User: The target is a bacterial TtsA-like glycoside hydrolase family 108 domain-containing protein.

Target sequence: MISIDDFKLILTDTLQHEGKTSVDPADPGNWTGGKVGNGELRGTKKGISAARYPHLDVMALSDEQIEKLYFDDFWSGPRINHLDNFALARKVFDLYVNTGQAIRMLQRAINTVCCGQVAPRRAAPWRQTVARLTKGKPLRVDGIIGPITLEVLRACPYQAALRVALKGEAYNHYKRRNPLYIPGWLTRLAG

Starting minibinder: MEEDEEYDSDEEYYIAKFKKYKGKVKDLFERIFSGEIIEEKNSEPYAIYFAFREKYGKDIEDYLN

The predicted pose of the binder on its target:
Amino acid sequence: MISIDDFKLILTDTLQHEGKTSVDPADPGNWTGGKVGNGELRGTKKGISAARYPHLDVMALSDEQIEKLYFDDFWSGPRINHLDNFALARKVFDLYVNTGQAIRMLQRAINTVCCGQVAPRRAAPWRQTVARLTKGKPLRVDGIIGPITLEVLRACPYQAALRVALKGEAYNHYKRRNPLYIPGWLTRLAG
Amino acid sequence: MEEDEEYDSDEEYYIAKFKKYKGKVKDLFERIFSGEIIEEKNSEPYAIYFAFREKYGKDIEDYLN
Repeated sequence: MISIDDFKLILTDTLQHEGKTSVDPADPGNWTGGKVGNGELRGTKKGISAARYPHLDVMALSDEQIEKLYFDDFWSGPRINHLDNFALARKVFDLYVNTGQAIRMLQRAINTVCCGQVAPRRAAPWRQTVARLTKGKPLRVDGIIGPITLEVLRACPYQAALRVALKGEAYNHYKRRNPLYIPGWLTRLAG
Repeated sequence: MEEDEEYDSDEEYYIAKFKKYKGKVKDLFERIFSGEIIEEKNSEPYAIYFAFREKYGKDIEDYLN
């Protein structure tokens, strides 16, 4: 697992882009119901939104509470801390905070690089291991990091290619979003 | 242990775990949706709650049964 000190560095980097604090009533994220006018206007503090946490007073959170919330709900809870590779974990965390889709993106990237076409019976041992873990099929893209996703990820030797494939999945996601923001998202993705 | 090796997906793994901890997981959903802050988040019931928290919410029992 990646250390708490490394997590704090990762969080600091991500919050440079995601650390919005706002009570703007035109922002659907600031409403506990997730739509303008739905529920109560409670705002967003350092990226922690009323829409995502309708049961919390987000504007009253301390910095320590915010860090713990990110650790619990965006790092440890989704099991991103179980990824062995720092560069991969950093990118997955950043995408998870930004899009909420990072685990599905990761699973699709793993399928592209590690689970691809069934190799001949002379395939490398790691391909045979992956085929056993997945029963000869791609991972189910279920958005849950569990033992199958982790064991497949750990068995696959092409970790640099996997990081490229993850960026490809994120590119496909951003390409379908508001064009005004695409250059910024892709610049961030490149880092 | 043998159940872990027979799952088709991570979701199925956590569904089987949910059935084992059903009452504790349901209690966690109800407490969290009522606004309680859970202090202990390193338990198996909490890991199961978290795996399903965004997909099923408080209706998790209906979805899984």

All structures and changes in binding here are computed, and none has been checked by experiment.

What happens when the binder takes F33N and F50H together?

Advisor: The candidate ranks about the same, so the starting design remains the template. In the binder's second helix, F50 rests against target D73, G77 and P78. H50 keeps those contacts and adds a hydrogen bond to the D73 backbone. In the first helix, F33 has no steady partner, while N33 hydrogen bonds through its backbone to target H55. The added bonds bring no net benefit.

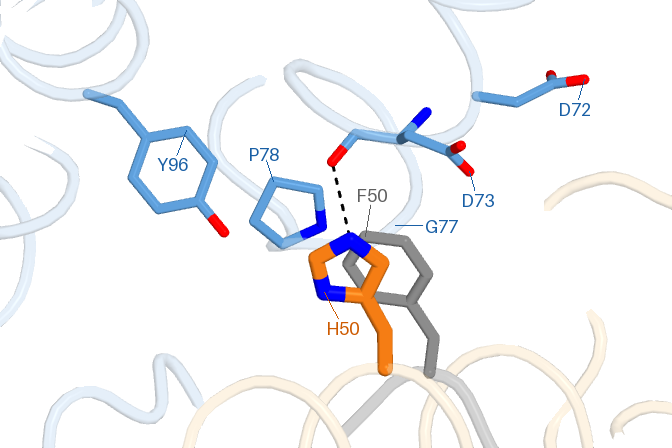
F50H is shown near target D73, G77 and P78, with the old side chain gray, the new one orange and target residues blue. Dashes in these pictures mark polar contacts in a single prediction; only those that persist from model to model count as bonds in the text.

User: What about R53Y with E54W?

Advisor: Predicted affinity falls, and the template stays. In the second helix, binder R53 sits near the like-charged target R52, while binder E54 forms a salt bridge with it. The candidate cannot be placed reliably on the target. Losing the bridge or adding bulky rings could be responsible, but the mutations cannot be judged separately.

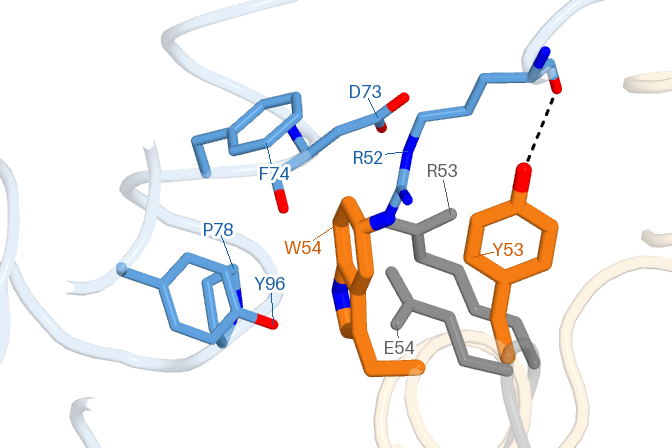
R53Y and E54W are shown with target R52, D73, F74, P78 and Y96.

User: And D4Y?

Advisor: It is predicted to bind better and becomes the template. D4, in the binder's opening loop, has no lasting target contact, whereas Y4 lies against target P147, I148 and E151. Neighboring binder E5 also gains a salt bridge with target R132 and contacts with L133 and K135. The ring probably covers a partly nonpolar patch and helps settle the loop.

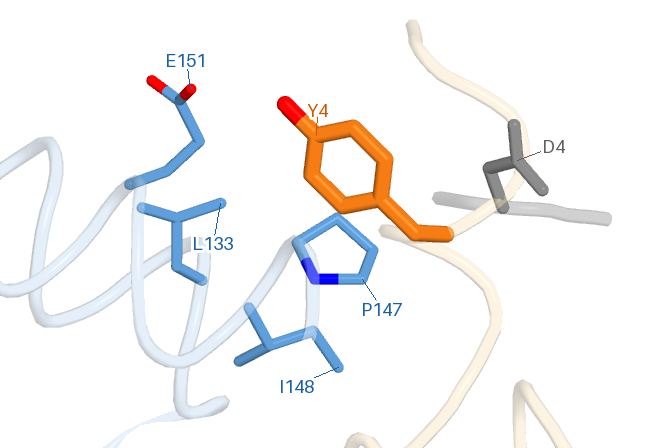
D4Y is shown with target L133, P147, I148 and E151.

User: What does E2K do in that same loop?

Advisor: Predicted affinity is essentially unchanged, and the mutation is not kept. Neither side chain engages the target steadily, which may be why reversing the charge matters so little. Binder E5 loses its contact with target L133 at no evident cost.

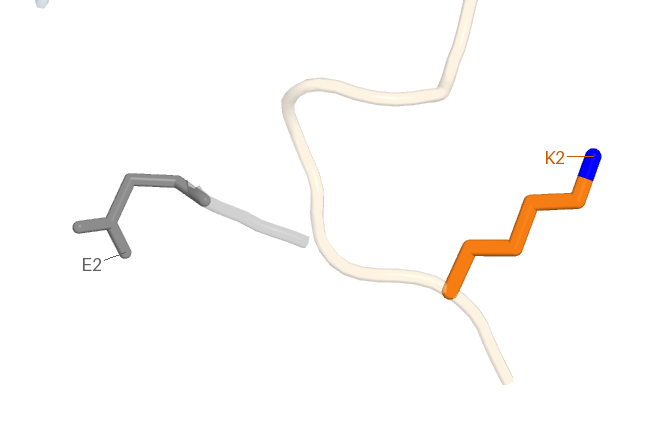
E2K is shown with the old binder laid onto the new pose and no target residue near enough to draw.

User: How does A51V fare?

Advisor: Predicted affinity rises, so V51 joins Y4 in the template. Both alanine and valine at this second-helix position touch target I144, but the larger, branched valine plausibly fits more snugly against that hydrophobic side chain. The gain comes even though binder R53 loses a hydrogen bond to the target's D73 backbone.

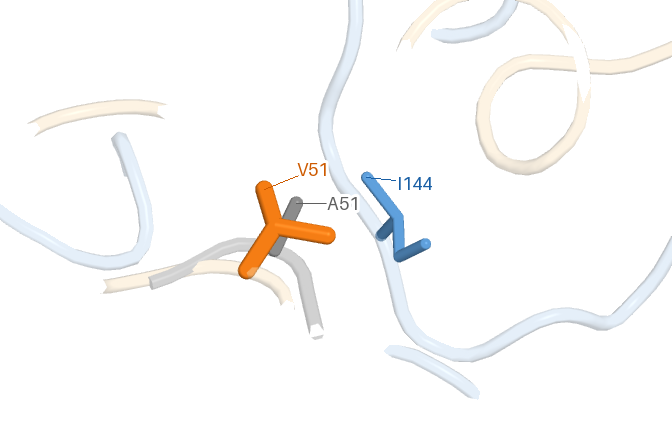
A51V is shown beside target I144.

User: What about F50R next door?

Advisor: This candidate ranks worse and is set aside. Binder R50 forms a salt bridge with target D73 and a hydrogen bond to the D72 backbone, and still touches G77, but gives up the phenylalanine's contact with P78. Binder E11 also ends up near the like-charged target D142. Since histidine keeps the P78 contact and is tolerated alongside F33N, this patch seems to suit a flat ring better than a long charged chain.

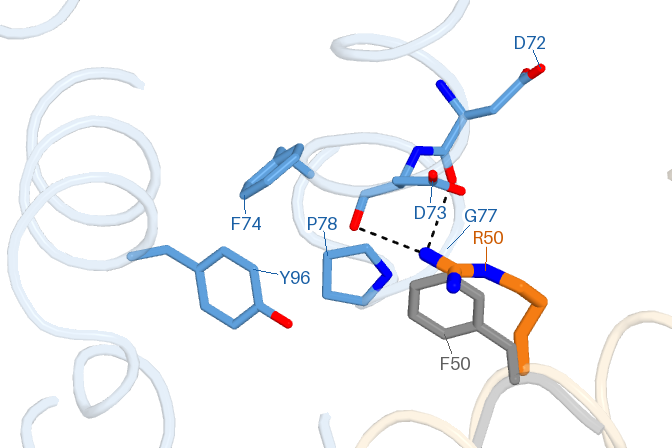
F50R is shown with target residues including D72, D73, G77 and P78.

User: And if F50R is combined with E12D?

Advisor: The pair is predicted to bind worse, leaving the template as it is. In the binder's first helix, D12 preserves the salt bridge that E12 makes with target R140. R50 now only grazes target G77, without the ring's contacts to D73 and P78. It is the likelier cause, given its result alone.

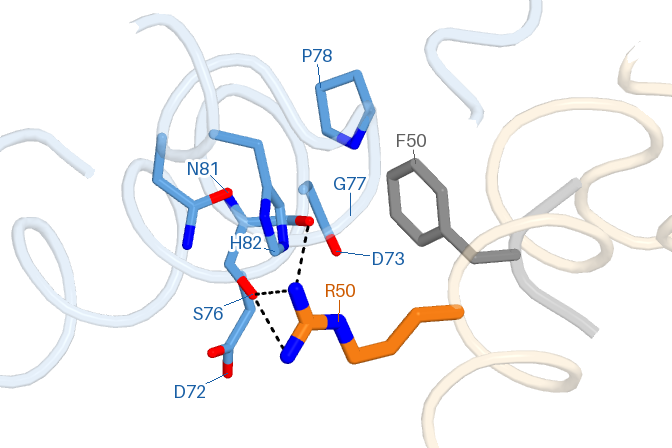
F50R is shown with target residues including D73, S76, G77 and P78.

User: What does D10S do?

Advisor: Predicted affinity falls sharply, with no dependable bound pose, so D10 stays. This first-helix aspartate nestles against target I144, G146 and I148, hydrogen bonding to the backbone of G146, I148 and T149 and to the T149 side chain. Its carboxylate probably caps the start of a target helix, where backbone NH groups need partners. Serine is shorter and neutral, so it would ease the repulsion from nearby target D142 but is unlikely to sustain that network.

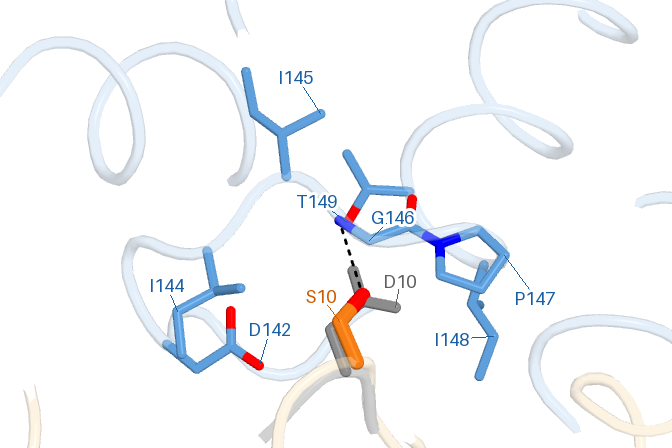
D10S is shown with target D142 and the stretch from I144 to T149.

User: What about E6L?

Advisor: The ranking holds level, and the template keeps E6. Glutamate and leucine at this loop position both merely brush target K135, so neither charge nor hydrophobicity appears to have much to work with.

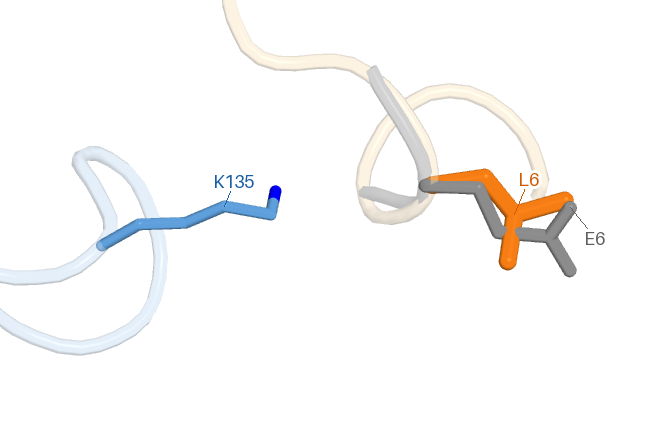
E6L is shown near target K135.

User: How does E12D do by itself?

Advisor: It is predicted to bind about as well as the template and is not adopted. The shorter acid still forms the salt bridge with target R140. That supports blaming F50R for the earlier pair's decline.

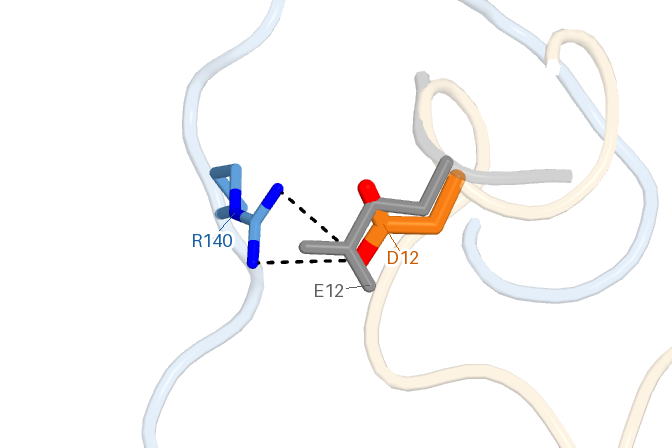
E12D is shown beside target R140.

User: And D8N with E12T?

Advisor: The candidate ranks far worse and is dropped. In the template, the binder's loop residue D8 lightly contacts target K135, R140 and I148, while E12 pairs with R140. The candidate has no trustworthy pose. Removing two negative charges beside a positive patch is a plausible cause, though neither mutation is isolated.

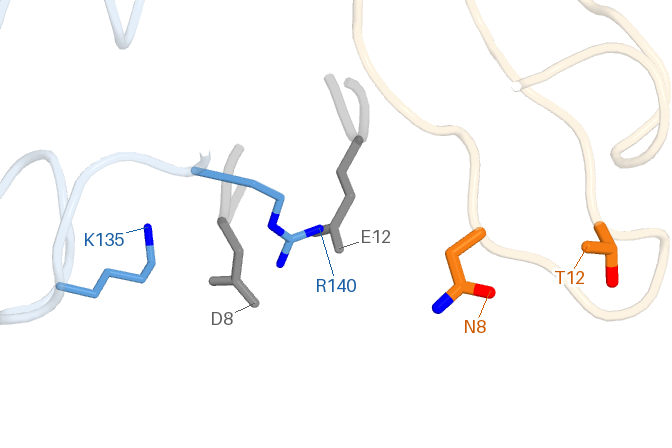
D8N and E12T are shown near target K135 and R140, with the variant laid onto the earlier design's pose.

User: What happens with F33Y?

Advisor: Predicted affinity stays about the same, so F33 remains. In the current template, its backbone hydrogen bonds to target H55, while Y33 has no steady contact. That bond comes and goes among designs that rank alike, suggesting it contributes little.

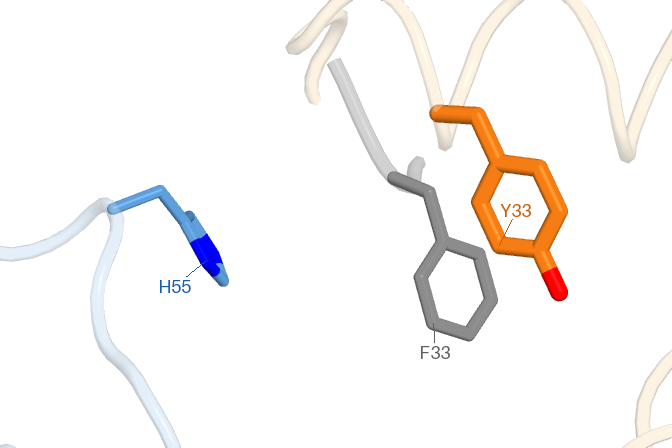
F33Y is shown near target H55.

User: What about A47E together with L64F?

Advisor: The pair ranks better, and both mutations enter the template. In the second helix, A47 has no stable partner, but E47 forms a salt bridge with target R79. Binder Y14 also gains a hydrogen bond to R79, and binder R53 no longer sits near the like-charged target R52. Position 64, in the third helix, has no steady target contact with either side chain. The new bridge is an appealing explanation, but a contribution from F64 cannot be excluded.

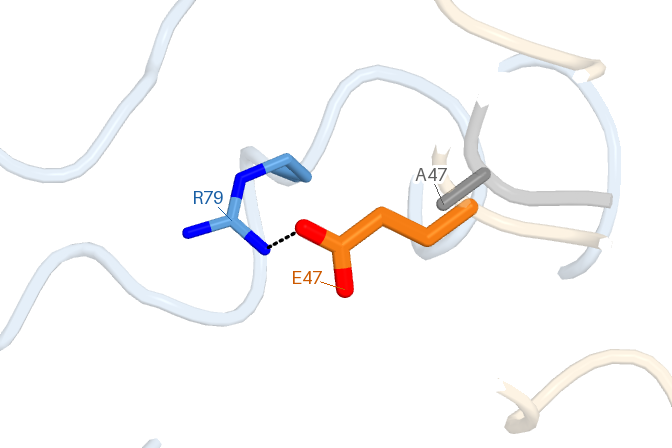
A47E is shown beside target R79.

User: How does E12D fare on this template?

Advisor: It makes no real difference to predicted affinity, and E12 is retained. Either acid reaches target R140, so the exact length seems unimportant.

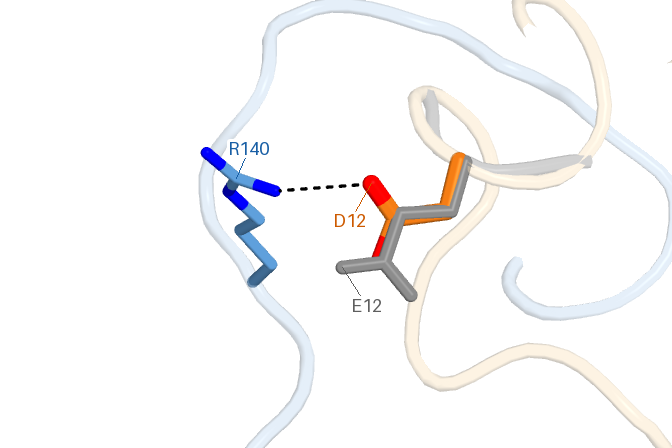
E12D is shown with target R140.

User: And L28I with E54A?

Advisor: This candidate is predicted to bind far worse and is not carried forward. Binder E54 hydrogen bonds to target Y96 in the template, which an alanine side chain cannot do. L28, in the first helix, has no steady target contact, though a beta-branched isoleucine could disturb the binder's fold. No reliable pose emerges, and either mutation could be responsible.

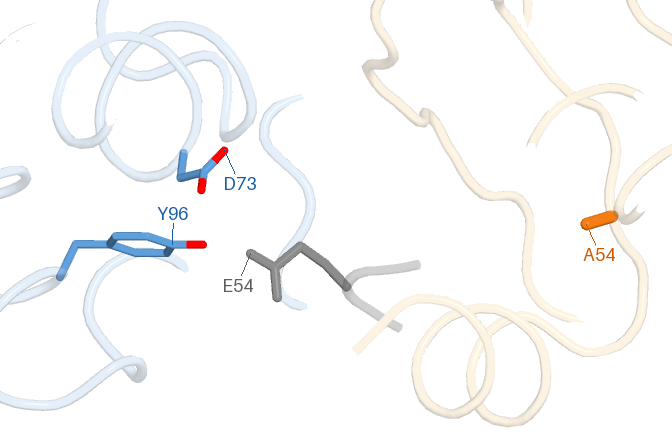
E54A is shown near target D73 and Y96, with the variant laid onto the earlier design's pose.

User: What does V51A do?

Advisor: Predicted affinity falls, so valine stays. A51 still touches target I144, and binder R53 regains its bond to the target's D73 backbone. However, binder Y14 loses its hydrogen bond to target R79, and binder K55 loses one to the target's D142 backbone. The swap favors valine in both directions, consistent with a fuller fit against I144.

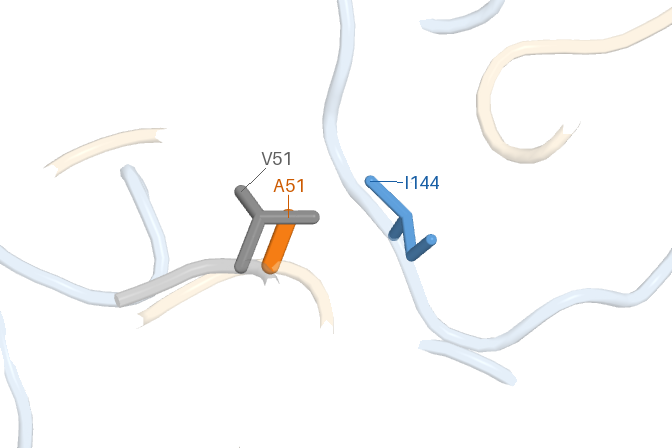
V51A is shown beside target I144.

User: Which design is best overall?

Advisor: The one carrying D4Y, A47E, A51V and L64F. It ranks far better than the start, and its interface is predicted with confidence.

Final sequence: MEEYEEYDSDEEYYIAKFKKYKGKVKDLFERIFSGEIIEEKNSEPYEIYFVFREKYGKDIEDYFN

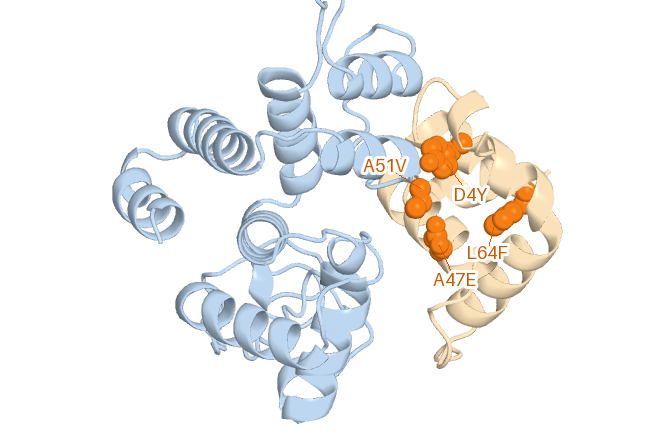
The whole final complex is shown with the target pale blue, the binder pale orange and the side chains that differ from the start as orange spheres.

User: What does this target want from a binder?

Advisor: The predictions favor an aspartate at binder position 10, bonded to the target's G146, I148 and T149. Around it, they favor nonpolar cover: tyrosine at 4 against target P147 and I148, and valine at 51 against target I144, which binder Y14 also contacts. Position 50 appears to need a ring over target G77 and P78.

Acids suit the target's arginines, with either glutamate or aspartate at binder position 12 for R140 and probably glutamate at 47 for R79. Binder D8 and E54 look worth keeping, although the evidence for them, as for E47, comes from paired mutations. Binder positions 2, 6 and 33 seem tolerant of the changes tried.

The predictions argue against serine at 10, alanine at 51, arginine at 50 despite its possible salt bridge, bulky rings at both 53 and 54, and stripping the binder's negative charge near target K135 and R140.